Changing a minibinder against a CHAD domain-containing protein

The target is a CHAD domain-containing protein from Actinomycetes, possibly a single domain of it.

Target sequence: KLVGRADRRLARKVAAAAALPVGAERDVLLHSARKQAKRLRYAAEIVTPLYGGQAAALAGQAEQAQELLGLHQDATVAQGLLRDWGITAQAEGHPTAFTLGVLLGLEECRARMAERDFFAVWPDISARRYRRWLS

Starting binder sequence: SLEPYRKEAEKVAAVLRPILRRYGFDMQRARPVELDGGRIIALEVEALSRSGDISIVIFIRLAELA

This is the structural model for those sequences.
Amino acid sequence: KLVGRADRRLARKVAAAAALPVGAERDVLLHSARKQAKRLRYAAEIVTPLYGGQAAALAGQAEQAQELLGLHQDATVAQGLLRDWGITAQAEGHPTAFTLGVLLGLEECRARMAERDFFAVWPDISARRYRRWLS
Amino acid sequence: SLEPYRKEAEKVAAVLRPILRRYGFDMQRARPVELDGGRIIALEVEALSRSGDISIVIFIRLAELA
């Protein structure tokens, strides 16, 4: 019951994020989805002594989701800091604003790649074969 | 004196170090410095590419003084 609820919450959050264009609002939903993936992972781990490999497999899929969404979150946090630092440096006319801007662009690319990678593997992570034992 | 800014400088350096390392730069030095005749306190970061061929310097503002 705990695992099934956590699974449905994760799926709802991912669906909500998928319905939005790339942007800050979608980033917020993806950060929330990471929290739900963590909860699903721990819930499945708790019941692994009872359900064995089926629960362990679901926990592994949730861990993969958590890891990919974590990369996205790390990159979006770095973007915010680099943007603020770069804007300040540019306003002061300091030539290192260019370097900060390059780092910002690289972190933005990393965030989009992590997001793309997550959605590419999500159909497998959410596959029914990992969830049959929940019914 | 620049001592009051050392802890903030260390926090900023700790954030920047893994970002630089991801793209092939090892932070060699990070210290507070005065810029613009003392009006601006900044973290000066010097980093070197792993090949040793490229050195970069970055300034990140910590404070603006009157």
């Amino acid at each position: 019951k705990l695992v099934g609820r956590a699974d449905r919450r994760l799926a709802r959050k991912v669906a909500a994020a998928a319905a939005l264009p790339v942007g800050a609002e979608r980033d917020v939903l993806l950060h929330s989805a990471r929290k739900q993936a963590k909860r699903l992972r721990y819930a499945a781990e708790i019941v692994t002594p009872l359900y064995g490999g089926q629960a362990a497999a679901l926990a592994g899929q949730a861990e993969q989701a958590q890891e990919l969404l974590g990369l996205h979150q790390d990159a979006t946090v770095a973007q915010g800091l680099l943007r603020d630092w770069g804007i300040t440096a540019q306003a002061e006319g300091h030539p290192t604003a260019f370097t900060l801007g390059v780092l910002l662009g690289l972190e933005e690319c990393r965030a989009r790649m992590a997001e793309r990678d997550f959605f590419a593997v999500w159909p497998d992570i959410s596959a029914r074969r990992y969830r049959r034992w929940l019914s | 004196s620049l001592e009051p800014y050392r802890k903030e400088a260390e926090k900023v350096a700790a954030v920047l170090r893994p970002i630089l390392r991801r793209y092939g730069f090892d932070m060699q030095r990070a210290r507070p410095v005065e810029l613009d005749g003392g009006r601006i306190i900044a973290l000066e970061v010097e980093a070197l590419s792993r090949s040793g061929d490229i050195s970069i310097v970055i300034f990140i503002r910590l404070a603006e003084l009157a």

All structures and all changes in binding described here come from computation, and none has been measured.

What happens when the starting binder has both phenylalanine 59 and arginine 61 changed to methionine?

Prediction: The modelled interaction gets much weaker, and the variant is dropped. In the starting design, Phe59 rests on the target's Thr96 and hydrogen-bonds to it through the backbone, while Arg61 lies against the target's Thr88 and forms a salt bridge with Glu92. Methionine supplies neither a ring nor a charge. The variant has no reliable placement on the target, and either change could be responsible.

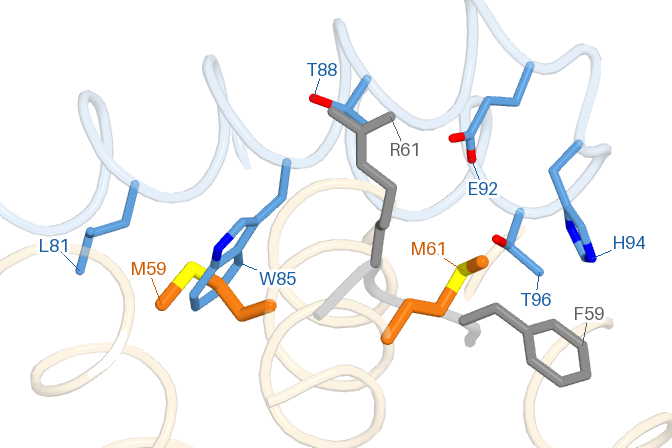
Phenylalanine 59 and arginine 61 to methionine, overlaid on the earlier pose near the target's Thr88, Glu92 and Thr96, with old side chains gray, new ones orange and target residues blue. These views use one predicted model apiece and draw its polar contacts as dashes; the text follows the consensus of the predictions, so the two can differ.

What is the effect of changing the binder's isoleucine 41 to valine?

Prediction: The calculation is essentially indifferent, so the starting design remains the best so far. Neither side chain at this second-strand position keeps in contact with the target, and valine preserves the branched, nonpolar character that suits a strand.

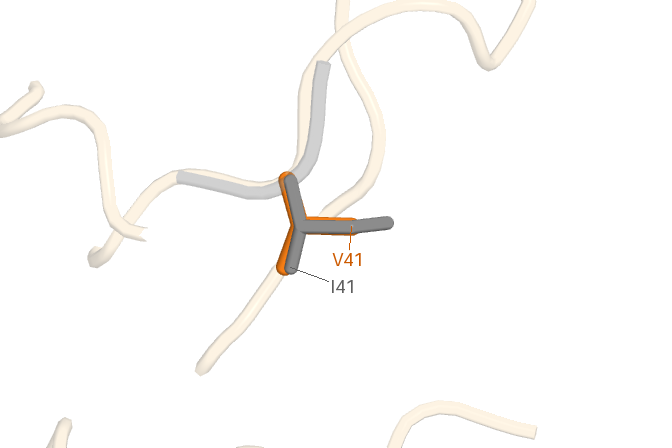
Isoleucine 41 to valine, with no target residue near enough to show.

How does the binder fare with arginine 22 to histidine, leucine 35 to glutamine and isoleucine 60 to tyrosine?

Prediction: This variant is strongly disfavored by the calculation and is set aside. Arg22, on the binder's first helix, pairs with the target's Glu107, and the binder's Ile60 packs against the target's Trp85. The binder's Leu35 only grazes the target's His94. Histidine is shorter than arginine and mostly uncharged, and tyrosine may crowd the tryptophan, but no dependable pose emerges to test either idea.

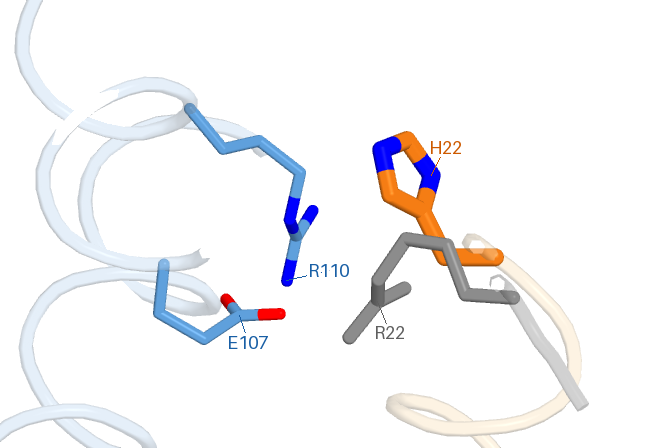
Arginine 22 to histidine, beside the target's Glu107 and Arg110.

What follows from changing the binder's tyrosine 23 to phenylalanine?

Prediction: It is predicted to bind worse, so tyrosine stays. Tyr23 lies against the target's Leu103, Leu106 and Glu107, and hydrogen-bonds to Glu107 and the Leu106 backbone. Phenylalanine lacks only the hydroxyl, yet leaves the pose uncertain. This suggests that the polar tip helps anchor the ring.

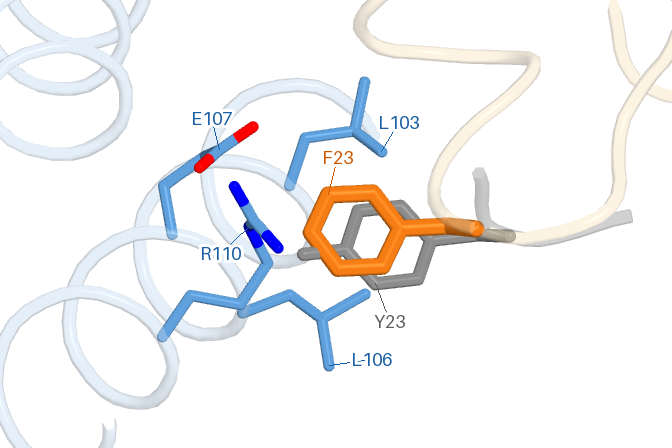
Tyrosine 23 to phenylalanine, near the target's Leu103, Leu106 and Glu107.

What about arginine 31 to glutamate, on the binder's first strand?

Prediction: The modelled interaction is about the same, and the change is not kept. Neither residue has a lasting contact with the target, which probably explains why reversing the charge matters so little.

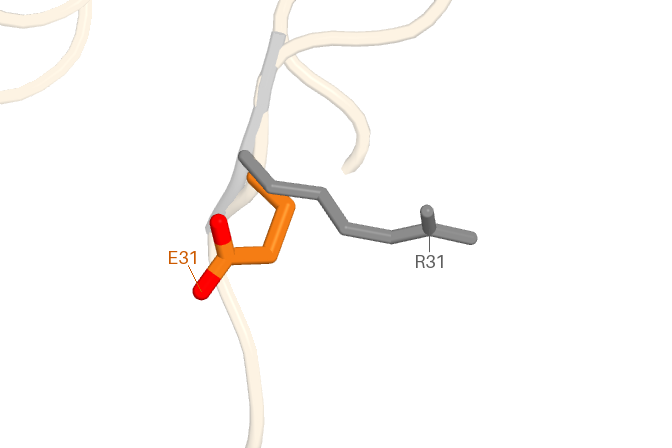
Arginine 31 to glutamate, with no target residue within drawing range.

How does a variant with arginine 22 to glycine and isoleucine 40 to lysine compare?

Prediction: It underperforms in silico and is discarded. The binder's Lys40 touches the target's Glu92, as isoleucine does, and adds a salt bridge. Gly22, however, gives up the bridge to the target's Glu107 and the packing against Arg110, and the binder's Ile19 shifts from the target's Leu82 to Glu107. Glycine may also loosen the helix, though the two changes are not tested apart.

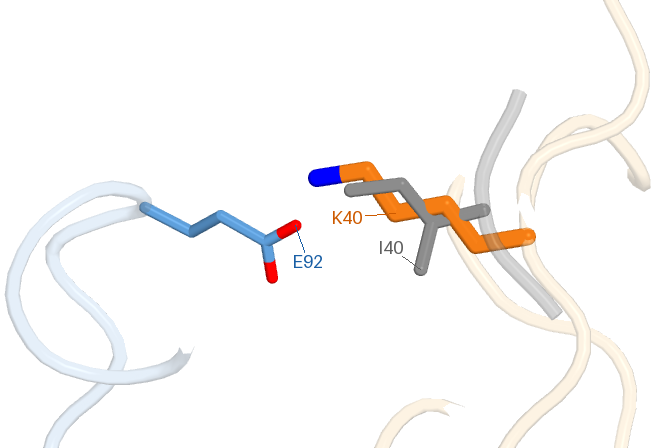
Isoleucine 40 to lysine, next to the target's Glu92.

What comes of combining tyrosine 23 to arginine, isoleucine 40 to threonine and phenylalanine 59 to tyrosine?

Prediction: The result is a predicted loss, and the starting design stands. The binder's Arg23 keeps the hydrogen bond to the target's Leu106 backbone and bridges to Glu107, but no longer covers Leu103. The binder's Thr40 loses touch with the target's Glu92, while Tyr59 holds Thr96 just as phenylalanine does. The missing ring at position 23 is a plausible cause, though not an isolated one.

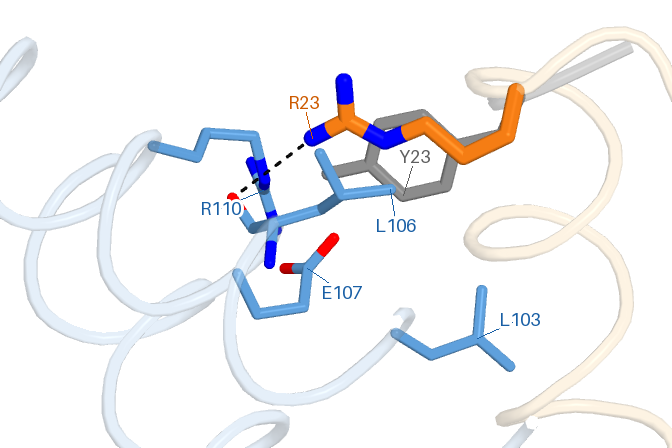
Tyrosine 23 to arginine, among the target's Leu103, Leu106, Glu107 and Arg110.

What does isoleucine 40 to valine do alone?

Prediction: Computed binding hardly moves, and the best design so far is unchanged. The binder's shorter Val40 no longer stays against the target's Glu92, so that contact between a nonpolar side chain and an acidic one appears to contribute little.

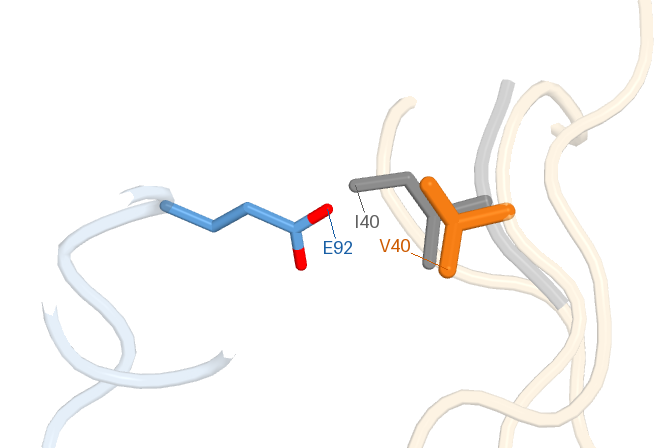
Isoleucine 40 to valine, near the target's Glu92.

What if the binder's first helix takes leucine 20 to phenylalanine, arginine 22 to tyrosine and tyrosine 23 to asparagine?

Prediction: A large predicted loss rules this variant out. The binder's Leu20 only brushes the target's Leu103, but Arg22 and Tyr23 both grip Glu107. The changes remove the positive charge at 22 and the ring at 23 while adding bulk at 20. The model finds no convincing pose, so the cost cannot be divided among them.

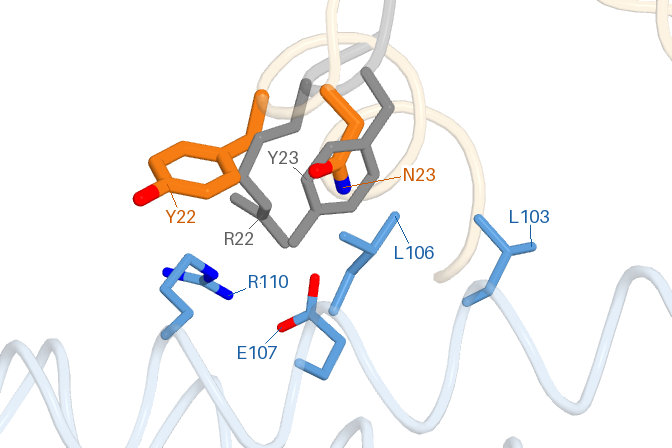
Tyrosine 23 to asparagine and arginine 22 to tyrosine, near the target's Leu103, Leu106, Glu107 and Arg110.

How do isoleucine 40 to serine and arginine 61 to phenylalanine perform together?

Prediction: The modelled interaction gets much stronger, and this becomes the best design so far. The binder's Phe61 gives up arginine's salt bridge to the target's Glu92, but spreads across Thr88, Ala89, Glu92 and His94. The binder's Ser40 only skims Glu92. A broad, flat ring seems to suit this helix end and its adjoining loop, although the smaller serine could also contribute.

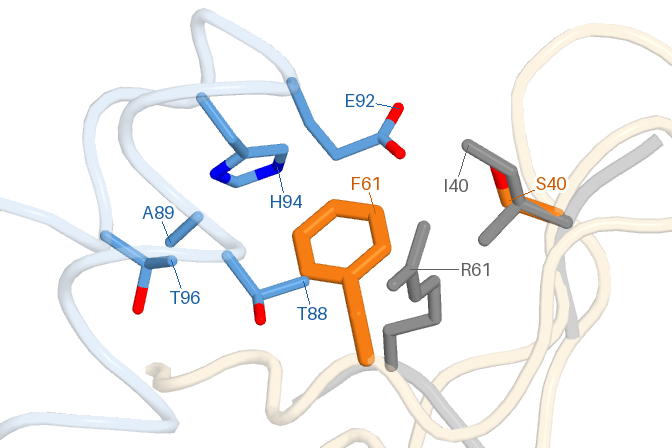
Arginine 61 to phenylalanine and isoleucine 40 to serine, with the target's Thr88, Ala89, Glu92 and His94.

Starting from that design, what does serine 40 to arginine do?

Prediction: It performs about equally in silico, so serine is retained. The binder's Arg40 lies against the target's Glu92 and forms a salt bridge with it. The new contact brings no evident benefit, perhaps because water competes for the charges and a long side chain must give up its freedom.

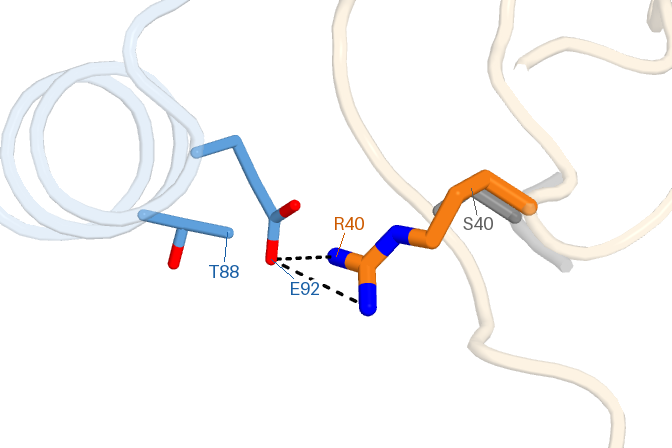
Serine 40 to arginine, near the target's Thr88 and Glu92.

How does the binder respond to arginine 22 to glutamate?

Prediction: It is predicted to bind far worse, and arginine stays. The binder's Glu22 still touches the target's Arg110, but the salt bridge to Glu107 is gone and no bridge to Arg110 replaces it. Pairing with Glu107 appears to matter much more than relieving the closeness of two arginines.

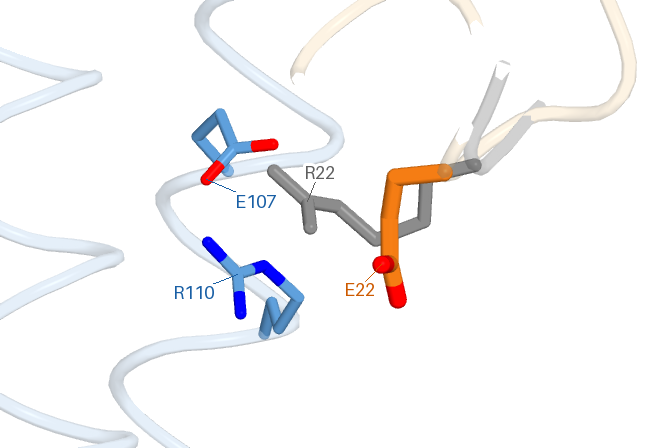
Arginine 22 to glutamate, by the target's Glu107 and Arg110.

What is the outcome of isoleucine 60 to methionine?

Prediction: The calculation heavily disfavors it, and the change is rejected. Ile60, on the binder's third strand, now packs against both Trp85 and Leu100 of the target. With methionine the pose becomes unreliable. Both residues are hydrophobic, so isoleucine's compact, branched shape probably matters, whether for fitting the target or for steadying the strand.

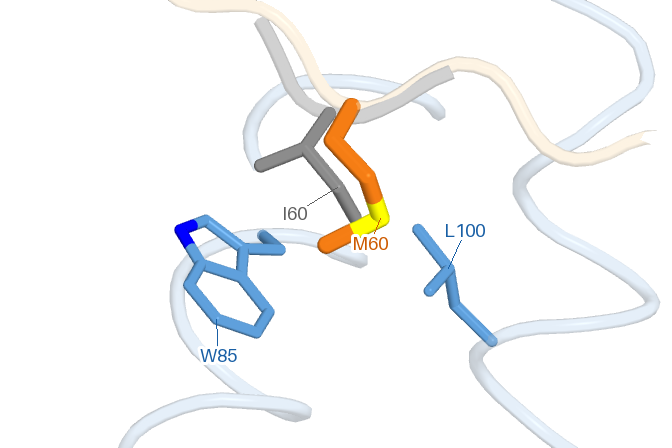
Isoleucine 60 to methionine, near the target's Trp85 and Leu100.

What happens with proline 18 to arginine, in the binder's first helix?

Prediction: This variant outperforms in silico and becomes the best design so far. Pro18 has no regular contact with the target, whereas Arg18 forms a salt bridge with the target's Asp74, which the binder's Arg22 now also reaches. The added charge pairing is a likely reason, and removing a proline may help the helix too.

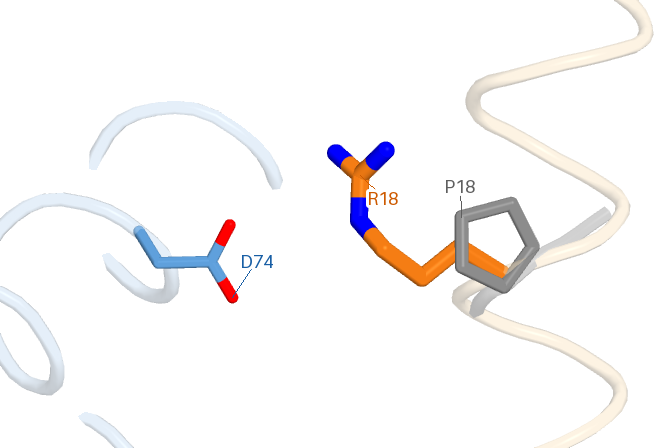
Proline 18 to arginine, with the target's Asp74.

How does the binder's third strand respond to valine 57 to tyrosine and phenylalanine 59 to asparagine?

Prediction: The modelled interaction weakens sharply, and neither change is kept. The binder's Tyr57, like valine, hardly meets the target's Thr96. The binder's Asn59 preserves the backbone bond to Thr96 and adds a hydrogen bond to the target's His94, but loses the ring's packing against Thr96. That packing may be worth more than the new bond, though Tyr57 could share the blame.

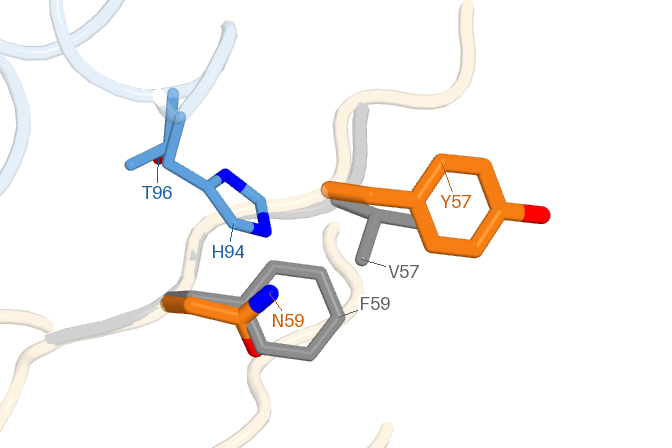
Phenylalanine 59 to asparagine and valine 57 to tyrosine, near the target's His94 and Thr96.

What results from valine 15 to proline, phenylalanine 59 to tyrosine and glutamate 64 to arginine?

Prediction: There is a predicted gain, and all three changes enter the best design so far. The binder's Arg64 replaces a like-charge approach to the target's Glu92 with a salt bridge, and Ser40 gains a hydrogen bond there. The binder's Tyr59 keeps phenylalanine's contacts. Its Pro15 stays on the target's Leu81 but leaves Trp85, which the binder's Leu16 now meets. The bridges to the target's Asp74 disappear, and the binder's Tyr23 replaces Leu20 against Leu103. The charge reversal is an appealing explanation, but is not tested alone.

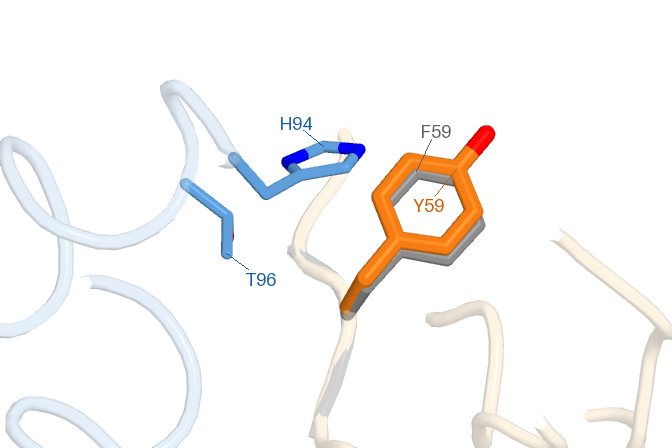
Phenylalanine 59 to tyrosine, beside the target's His94 and Thr96.

What about isoleucine 60 to leucine, phenylalanine 61 to tyrosine and arginine 64 to aspartate?

Prediction: The combination is disfavored by the calculation and goes no further. The binder's Leu60 and Tyr61 touch the same target residues as their predecessors, and Tyr23 regains its hydrogen bond to the target's Leu106 backbone. But the binder's Asp64 puts a negative charge back near the target's Glu92, and Ser40 loses its bond there. Repulsion is a reasonable suspect, though subtler packing differences may count.

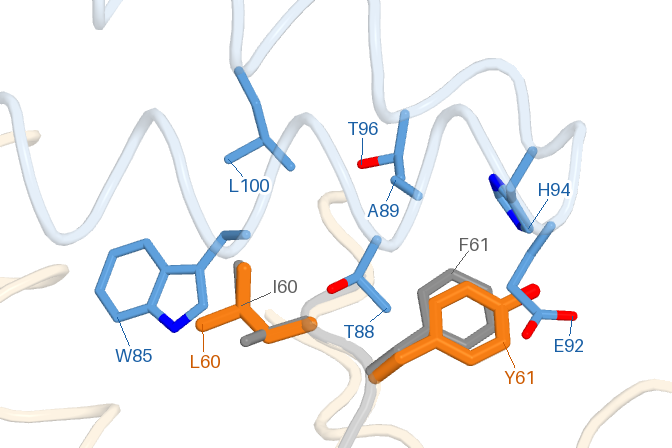
Phenylalanine 61 to tyrosine and isoleucine 60 to leucine, with the target's Trp85, Thr88, Ala89, Glu92, His94 and Leu100.

How do isoleucine 19 to lysine and leucine 35 to isoleucine affect the binder?

Prediction: Modelled binding gets much weaker, so both changes are dropped. The binder's Ile19 sits against the target's nonpolar Ala78 and Leu82, while Leu35 scarcely reaches His94. Placing a charge on that hydrophobic patch is the likelier problem, although the variant yields no trustworthy pose to confirm it.

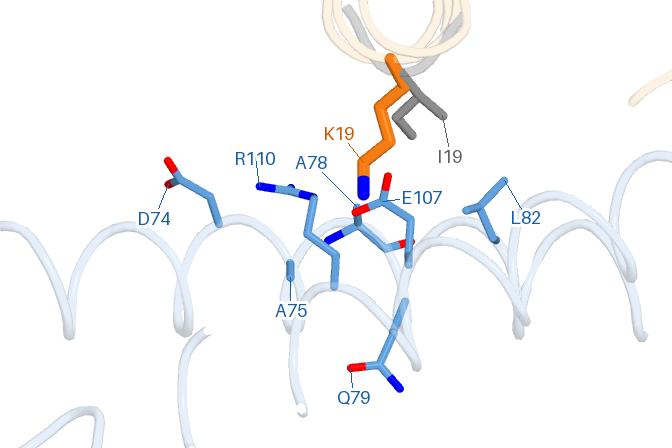
Isoleucine 19 to lysine, overlaid on the earlier pose near the target's Ala78 and Leu82.

What does phenylalanine 61 to leucine do?

Prediction: The predicted loss is large, and phenylalanine stays. The binder's Leu61 reaches only the target's Thr88, giving up Ala89, Glu92 and His94, and Ser40 loses its hydrogen bond to Glu92. This single change suggests that the ring's breadth matters beyond being hydrophobic.

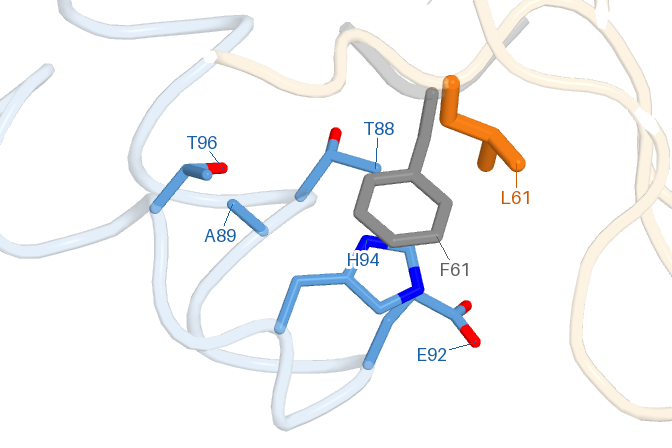
Phenylalanine 61 to leucine, near the target's Thr88, Ala89, Glu92 and His94.

The best design overall carries Pro15, Arg18, Ser40, Tyr59, Phe61 and Arg64. It is predicted to bind far better than the starting design, with a confidently modelled interface.

Final binder sequence: SLEPYRKEAEKVAAPLRRILRRYGFDMQRARPVELDGGRSIALEVEALSRSGDISIVIYIFLARLA

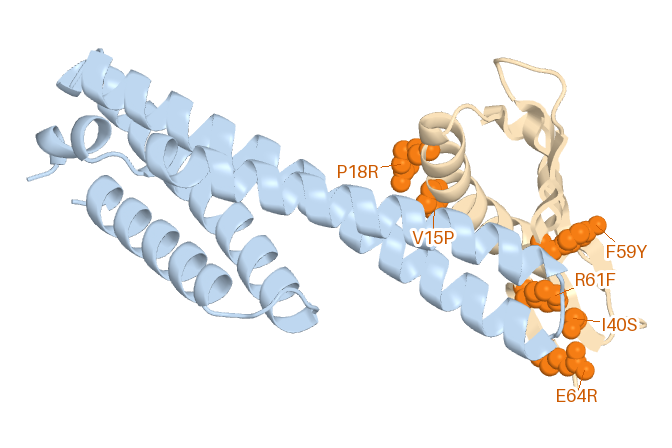
The whole final complex, with the target pale blue, the binder pale orange and side chains that differ from the start as orange spheres.

Against this target, the predictions favor a hydrophobic center with polar partners at its edges. The binder's Val12, Pro15, Leu16 and Ile19 cover the target's Ala78, Leu81, Leu82 and Trp85, while its Ile58 and Ile60 together cover Trp85, Thr99 and Leu100. Isoleucine is preferred to methionine at 60. The calculations favor phenylalanine at binder position 61, spanning the target's Thr88, Ala89, Glu92 and His94, and accept either phenylalanine or tyrosine at 59, against His94 and Thr96.

Around the target's Glu107, they favor arginine at binder position 22 and tyrosine, with its hydroxyl, at 23. Arginine at 18 is also favored, although its bridge to the target's Asp74 does not persist, and arginine at 64 probably suits Glu92. Binder positions 31, 40 and 41 tolerate the single changes tried. The predictions argue against glutamate at 22 and leucine at 61 and, less certainly, against a charge at 19, a small polar residue at 59 or an acidic one at 64.